The target was a PASTA domain-containing protein from Frigoribacterium, and the sequence used may represent a single domain of it. Its binding site comprised a helix, the loop that follows it and neighbouring strands. The binder was a nanobody, numbered here sequentially along its chain. Every structure and binding outcome described below was predicted by computation, and none was measured.

Target sequence: MESLKGTAQKAVEDAAGEALNGAGITTDGTLPASFPADVPLVEGTTRGGGAGPDGTGWVAQIAVSGADQFAVAQQQLEAAGYTASGVDADADSGFGTFTGATYRVVLTVSTDGDGQVLATYVVTPV

Starting nanobody: QVQLVESGGGLVQAEGSLRLSCLVSGDISFGGPMGWYRQAPGKQREFVARIDIFLNTDYADSVRGRFTISKDNSKKTLYLQMGSLQPEDTAVYYCRLDRFGEYWGQGTQVTVSS

Predicted starting complex, target first:
Amino acid sequence: MESLKGTAQKAVEDAAGEALNGAGITTDGTLPASFPADVPLVEGTTRGGGAGPDGTGWVAQIAVSGADQFAVAQQQLEAAGYTASGVDADADSGFGTFTGATYRVVLTVSTDGDGQVLATYVVTPV
Amino acid sequence: QVQLVESGGGLVQAEGSLRLSCLVSGDISFGGPMGWYRQAPGKQREFVARIDIFLNTDYADSVRGRFTISKDNSKKTLYLQMGSLQPEDTAVYYCRLDRFGEYWGQGTQVTVSS
């Protein structure tokens, strides 16, 4: 059926729309230079990302080994001082909102239409 | 206010190709999920393809491998490249934007002759 629940998919898309504020993302294997260095990212291959104008937010996408990498990403964020809310994860996907002192992170891990598992971080200032 | 205007439809022979365009105008962000739907005479409107803000795509099984959805943020235009067209692809094709509401274009006719 769906790789990510419809409500979670809409939530992450809405968050990305606010963060990017009219900007787009790239899928060229690079993150925007302005991406916050102190937001921990799960290990994997960078697919791409984007940055909104004047610091409105950022997107990072990392190709990962499997949906179990949501739990790894969550642990990294919590170790960095983020507080999780709204976590909904299973064997096939994960979703959660993480709030730190400086940033809010909406994190998803799900499989795309080509079978690649992507961790998507949407980062906005608090 | 948001407006979606499709173009690029027409008459084409089977196995031919067409490229549909959907120009988005108005004060809304072009970054929301977008897609193409189609409706043949006497049938319900059906999903064809969608692309999300992360550029992830999905297709109906009937068009997978033949159709490609894409967008150009700088031109505020959504595209549907249609290849290997068959008579059963004949329909009115509609562009959709799903962000802060549901927006549809007026449609463009695609007719595939055998």
């Amino acid at each position: 059926m769906e790789s990510l629940k419809g409500t979670a998919q809409k939530a992450v898309e809405d968050a990305a729309g606010e963060a990017l504020n009219g900007a787009g993302i790239t899928t060229d294997g690079t993150l925007p230079a302005s991406f916050p260095a102190d937001v921990p990212l799960v290990e994997g291959t960078t697919r791409g990302g984007g940055a909104g104008p004047d610091g409105t937010g950022w997107v990072a996408q990392i190709a990962v080994s499997g949906a179990d990498q949501f739990a790894v990403a969550q642990q990294q964020l919590e170790a960095a001082g983020y507080t999780a809310s709204g976590v909904d994860a299973d064997a096939d996907s994960g979703f959660g909102t993480f709030t730190g002192a400086t940033y809010r992170v909406v994190l998803t891990v799900s499989t795309d239409g080509d079978g690649q598992v992507l961790a998507t971080y949407v980062v906005t200032p608090v | 206010q948001v407006q979606l205007v499709e173009s690029g439809g027409g008459l084409v022979q089977a196995e031919g190709s067409l490229r549909l365009s959907c120009l988005v105008s108005g004060d809304i962000s072009f970054g929301g999920p977008m897609g193409w739907y189609r409706q043949a005479p006497g049938k319900q409107r059906e999903f064809v393809a969608r692309i999300d803000i992360f550029l992830n795509t999905d297709y109906a099984d009937s068009v997978r491998g033949r159709f490609t959805i894409s967008k150009d943020n700088s031109k505020k235009t959504l595209y549907l490249q249609m290849g290997s067209l068959q008579p059963e692809d004949t329909a009115v094709y509609y562009c959709r934007l799903d962000r802060f509401g549901e927006y549809w274009g007026q449609g463009t006719q695609v007719t595939v002759s055998s």

In the starting model, CDR2 supplied most of the contacts. Binder Phe54 lay among target Val12, Ala16, Ile25, Val59, Gln61, Thr120 and Val122, flanked by binder Ile53 and Leu55. Binder Asp52 and Asn56 hydrogen-bonded to target Gln9 and Arg47, respectively, and Arg99 in CDR3 rested against target Gly17. Each round was compared with the reference, the best design up to that point.

## Round 1: positions 33, 56 and 99

Substituting Pro33 to Thr, Asn56 to Tyr and Arg99 to Tyr was predicted to impair binding. The original residues had met target Glu13, Arg47 and Gly17, respectively. The variant had no reliable placement, so no single cause could be identified, and the starting design remained the reference.

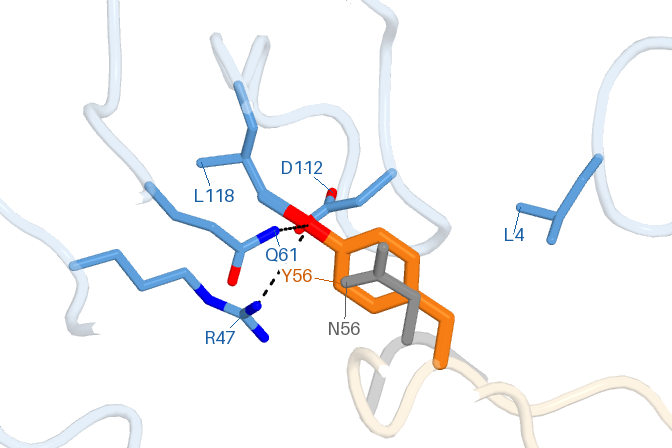
Asn56 to Tyr near target Arg47, Asp112 and Leu118, with the old side chain in gray, the new one in orange and target residues in blue. These views use one predicted model apiece and draw its polar contacts as dashes; the description keeps to bonds found in a majority of the models.

## Round 2: positions 53, 56 and 100

With Ile53 to Asp, Asn56 to Phe and Phe100 to His, the modelled interface improved greatly, and this variant became the reference. Asp53 only grazed the helix on which isoleucine had rested. Phe56 exchanged a hydrogen bond for packing against target Arg47, Asp112 and Leu118, while position 100 still made no consistent contact. Elsewhere, binder Ser29 reached target Asn21, and framework Asn73 hydrogen-bonded to the backbone of target Gly22 and Ala23. This engagement of the loop may have contributed, but no one substitution could be credited.

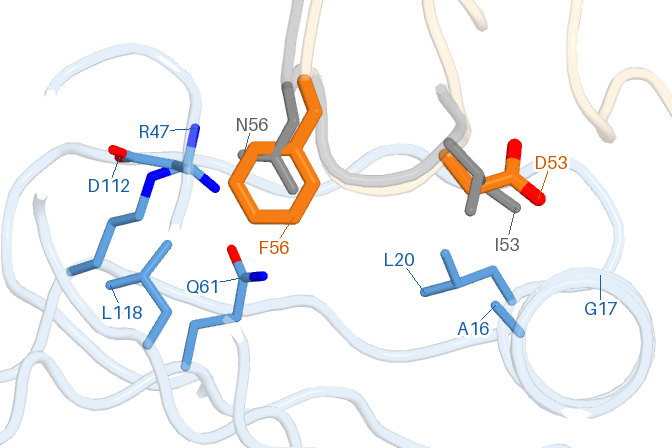
Ile53 to Asp and Asn56 to Phe, with target Ala16, Leu20, Arg47, Asp112 and Leu118.

## Round 3: position 52

The variant carrying Asp52 to Asn was predicted to bind more weakly and was set aside. Aspartate had made no lasting contact in the reference, whereas the neutral amide donated a hydrogen bond to target Glu13. The nanobody also adopted a different pose, so the new bond was a poor guide to the interface as a whole.

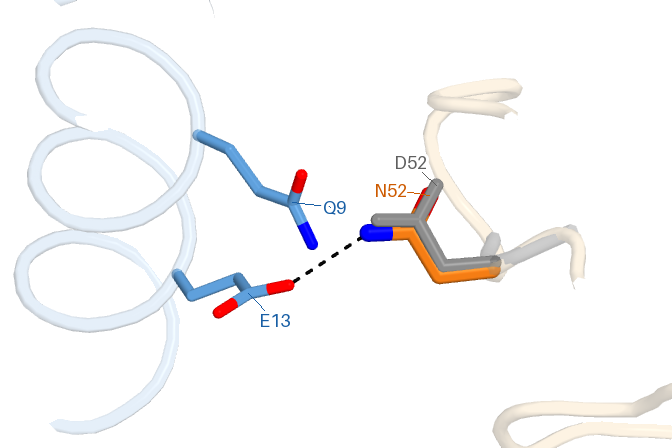
Asp52 to Asn near target Gln9 and Glu13, with the old binder superposed on the new pose.

## Round 4: position 99

Arg99 to Gly was predicted to impair binding severely and was discarded. Arginine had lain against target Gly17, and without its side chain no dependable pose emerged. Glycine leaves a helix surface exposed, which probably let the long arginine lie close, with its positive charge near target Glu18.

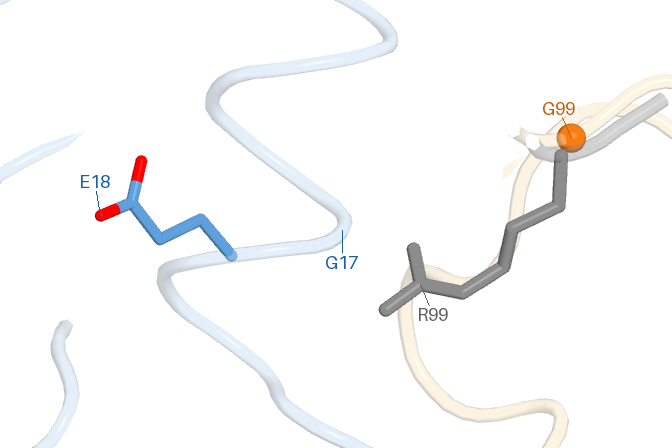
Arg99 to Gly beside target Gly17 and Glu18, with the variant overlaid on the earlier pose.

## Round 5: positions 29 and 53

When Ser29 to Ala was combined with Asp53 to Glu, the modelled interface deteriorated sharply, leaving the reference unchanged. Serine had contacted target Asn21, and aspartate had lightly touched the helix. The variant could not be placed with confidence; either the missing hydroxyl or a longer acid near target Glu13 might have been responsible.

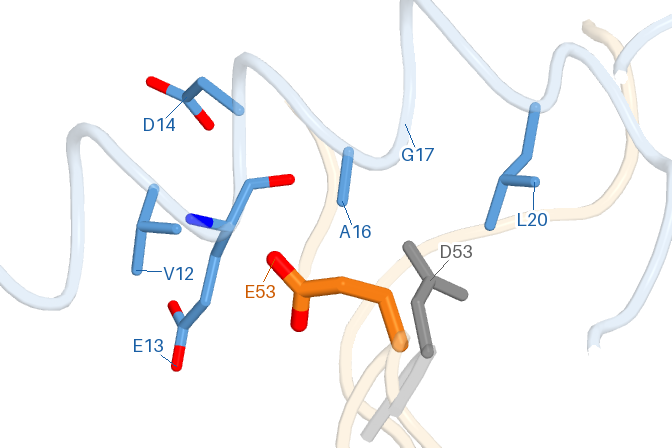
Asp53 to Glu near target Glu13, Ala16 and Leu20, with the variant overlaid on the earlier pose.

## Round 6: positions 55 and 99

Leu55 to Asp together with Arg99 to Leu gave much weaker predicted binding and was rejected. No trustworthy pose was obtained. A carboxylate is a poor replacement for leucine against the nonpolar target Ile25, but the loss of arginine beside target Gly17 could have sufficed, given round 4.

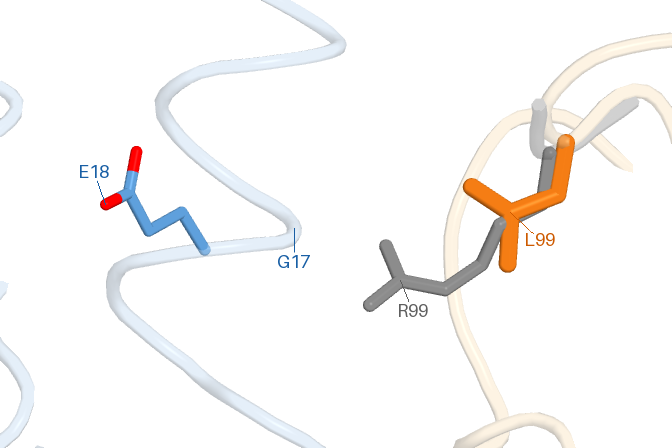
Arg99 to Leu beside target Gly17 and Glu18, with the variant overlaid on the earlier pose.

## Round 7: positions 53 and 99

Asp53 to Ser and Arg99 to Tyr were together predicted to impair binding substantially, and neither was kept. Ser53 gained hydrogen bonding to target Glu13, but Tyr99 merely brushed target Gly17 and Asn21, and binder Asn73 lost its hold on target Gly22 and Ala23. The new bonding apparently could not compensate for these losses.

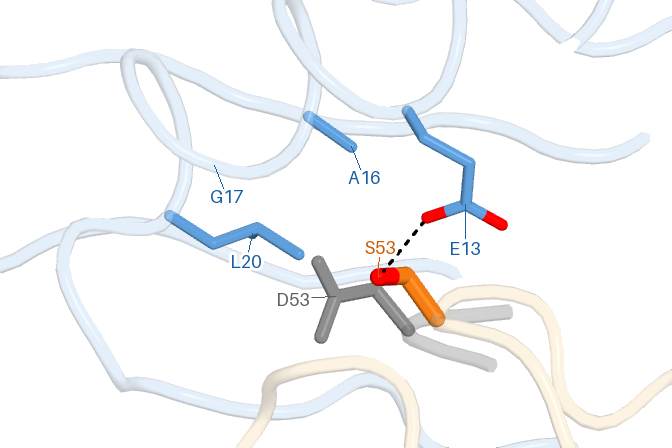
Asp53 to Ser, with target Glu13, Ala16, Gly17 and Leu20.

## Round 8: positions 53, 55 and 56

The modelled interface deteriorated markedly after Asp53 to Ile, Leu55 to Gly and Phe56 to Ser, so the reference stood. The variant's position on the target was uncertain. Shrinking residues 55 and 56 removed the side chains that had covered target Ile25, Arg47 and Leu118, a plausible cost that could not be separated from the return of Ile53.

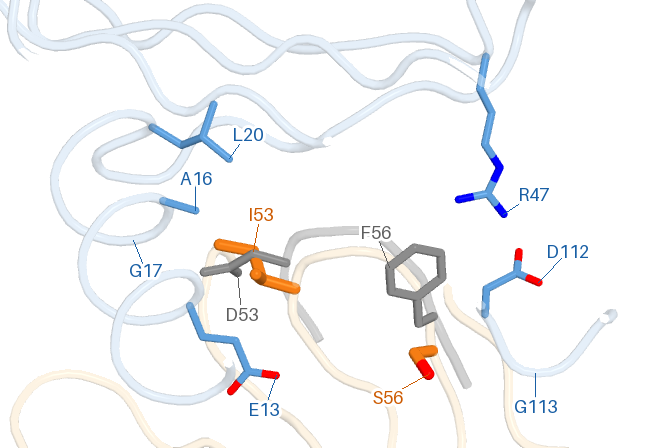
Asp53 to Ile and Phe56 to Ser, with target Ala16, Leu20, Arg47 and Asp112.

## Round 9: positions 52 and 56

A variant pairing Asp52 to Asn with Phe56 to Glu was predicted to bind more tightly and became the reference. Asn52 hydrogen-bonded to target Glu13, against which binder Phe54 now also packed. Glu56 gave up phenylalanine's contacts with target Arg47, Asp112 and Leu118 and only skimmed target Gln9. Since Asn52 alone had been unfavorable in round 3, the gain required Glu56, by itself or in combination, although its sparse contacts did not show why.

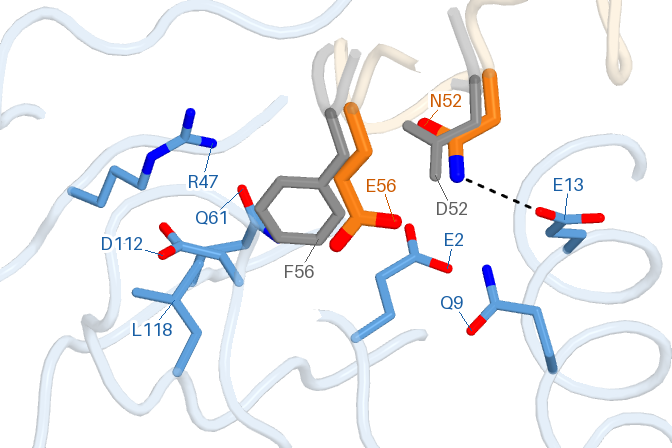
Phe56 to Glu and Asp52 to Asn, with target Gln9, Glu13, Arg47 and Asp112.

## Round 10: positions 29 and 55

Introducing Ser29 to Asn and Leu55 to Met was predicted to impair binding, and the pair was dropped. Asn29 preserved serine's hydrogen bond and packing with target Asn21, but Met55 made only marginal contact with target Ile25. Binder Asn73 also stopped packing against target Ala23 and Gly24. The looser fit along this loop seemingly outweighed a new salt bridge from binder Arg50 to target Glu13.

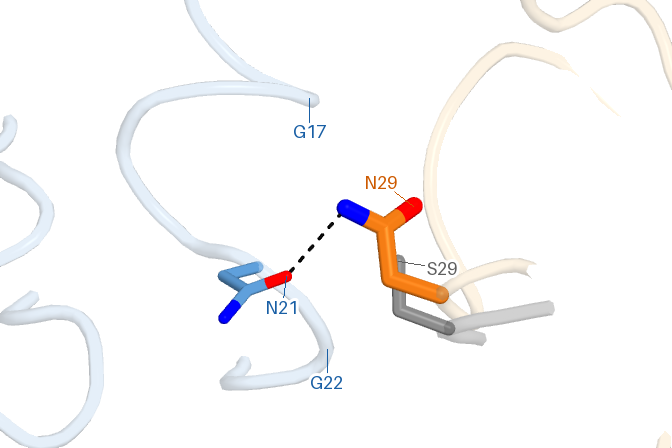
Ser29 to Asn, with target Gly17, Asn21 and Gly22.

## Round 11: positions 33 and 54

Predicted binding became far weaker with Pro33 to Ser and Phe54 to Ile, which were not retained. Position 33 lost its faint contact with target Glu13. Phenylalanine had fitted closely among target Val12, Ala16, Val59, Thr120 and Val122, whereas isoleucine sat loosely, suggesting that a smaller, branched side chain underfilled this pocket. Binder Arg99 also lost its contact with target Gly17 and its salt bridge to Glu18.

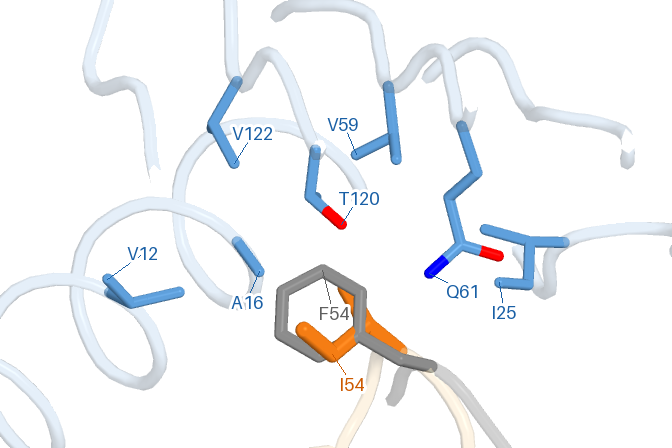
Phe54 to Ile among target Val12, Ala16, Ile25, Val59 and Thr120.

## Round 12: position 31

Gly31 to Asn improved the modelled interface and was carried into a new reference. Glycine had made no persistent contact, but asparagine lay against target Gly17 and hydrogen-bonded to the backbone of Gly22 and Ala23. A short amide suits such a loop, whose small residues leave the main chain accessible. This gain evidently exceeded the loss of hydrogen bonds from binder Ser29 to target Asn21 and from the Phe30 backbone to target Gly22.

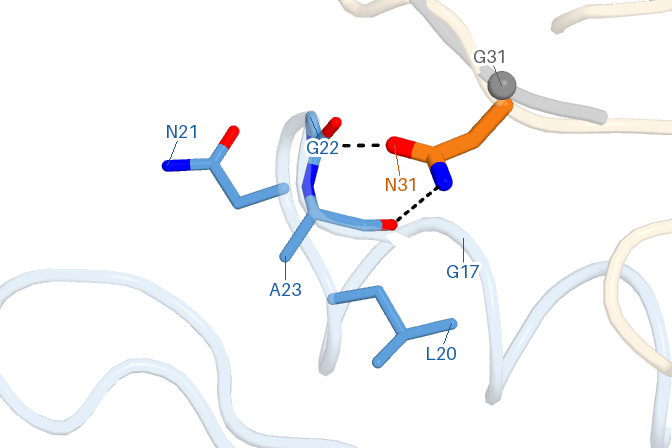
Gly31 to Asn, with target Gly17, Asn21, Gly22 and Ala23.

## Round 13: positions 52 and 53

Asn52 to Asp with Asp53 to Val was predicted to weaken binding greatly, and the reference was retained. Asp52 placed a negative charge near target Glu13, and Val53 contacted target Ala16 where aspartate had met Leu20. Binder Glu56 also approached target Asp112, while binder Ser29 and Asn73 lost loop contacts. Repulsion and a shifted fit probably outweighed added packing by binder Asn31 and Phe54.

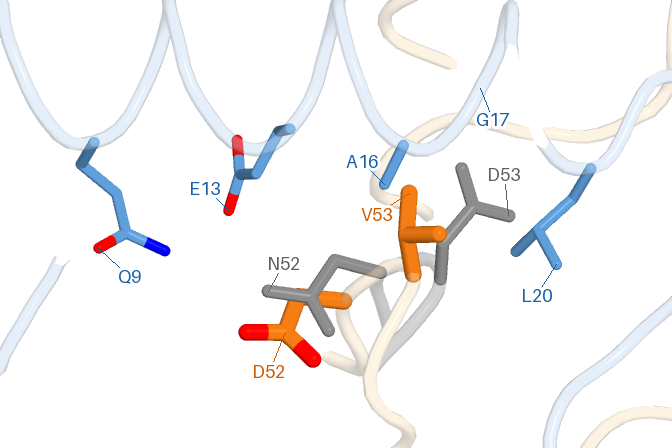
Asp53 to Val and Asn52 to Asp, with target Gln9, Glu13, Ala16 and Leu20.

## Round 14: positions 31 and 55

Under Asn31 to Phe and Leu55 to Ile, the modelled interface deteriorated severely, and both were abandoned. No credible pose remained. A phenyl ring cannot reproduce asparagine's hydrogen bonds to target Gly22 and Ala23, although altered branching against target Ile25 may also have mattered.

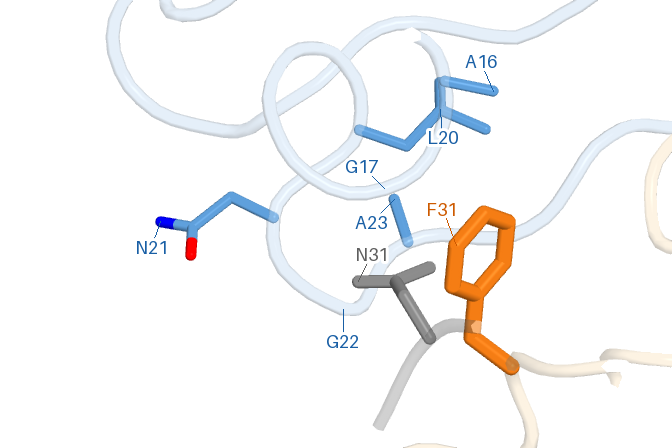
Asn31 to Phe, with target Gly17, Asn21, Gly22 and Ala23.

## Round 15: positions 30 and 54

The combination of Phe30 to Asn and Phe54 to Glu was predicted to bind far more weakly and was not adopted. Its pose was unresolved. Phe30 had only grazed target Gly22, whereas Phe54 had occupied the largely nonpolar pocket. Burying a charge there would probably be costly, but the effect of Asn30 could not be excluded.

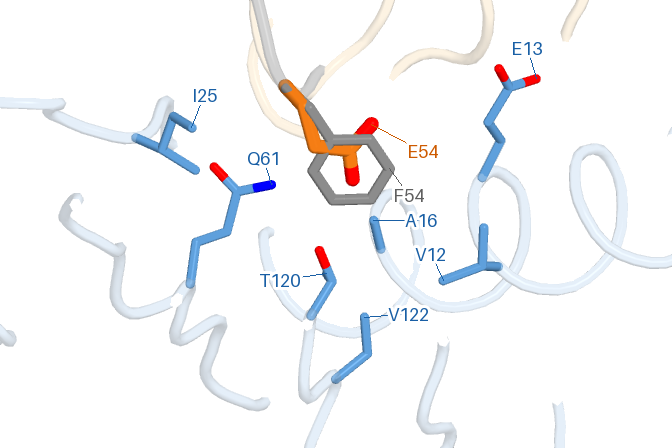
Phe54 to Glu among target Val12, Ala16, Thr120 and Val122, with the variant overlaid on the earlier pose.

## Round 16: position 30

Phe30 to Tyr was predicted to impair binding heavily and was rejected. Both rings made only slight contact with target Gly22, so the direct contacts explained little. Binder Asn31 gained loop contacts, but Asn73 lost its hydrogen bond to target Gly22 and Arg99 lost its hold on target Gly17. The added hydroxyl may therefore have acted indirectly, by changing how the nanobody was seated.

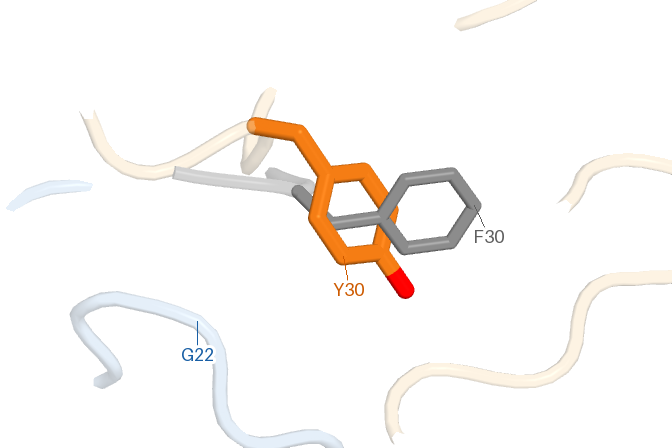
Phe30 to Tyr beside target Gly22.

## The resulting design and the target's preferences

The best design overall came from round 12. It carried Asn31, Asn52, Asp53, Glu56 and His100, had a confidently modelled interface and was predicted to bind much more tightly than the starting nanobody.

Final nanobody: QVQLVESGGGLVQAEGSLRLSCLVSGDISFNGPMGWYRQAPGKQREFVARINDFLETDYADSVRGRFTISKDNSKKTLYLQMGSLQPEDTAVYYCRLDRHGEYWGQGTQVTVSS

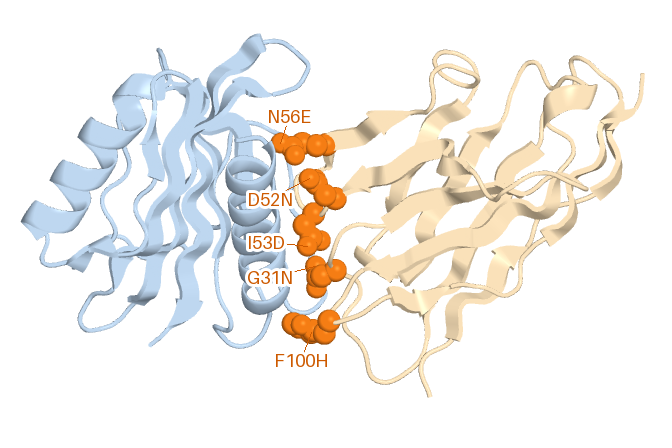
The final complex, with the target in pale blue, the binder in pale orange and side chains that differ from the start as orange spheres.

The predictions favored an aromatic ring at binder position 54, in the pocket formed by target Val12, Ala16, Val59 and Thr120, with Leu55 against target Ile25 and Asp53 against target Leu20. Along the target loop they favored small polar side chains: Ser29 beside Asn21, and Asn31 and Asn73 bonding to the backbone of Gly22 and Ala23. On the helix, the long, cationic Arg99 covered target Gly17 and paired with Glu18, to which His100 also hydrogen-bonded. Asn52 was favored only in company with Glu56.

The clearest changes to avoid were removal of the Arg99 side chain and tyrosine at position 30. Evidence from combined substitutions also argued against a smaller or charged residue at 54, replacing Asp53 or Leu55, a bulky ring at 31 and an acid close to target Glu13. A new hydrogen bond or salt bridge did not improve predicted binding when the established hold on the loop or helix was weakened with it.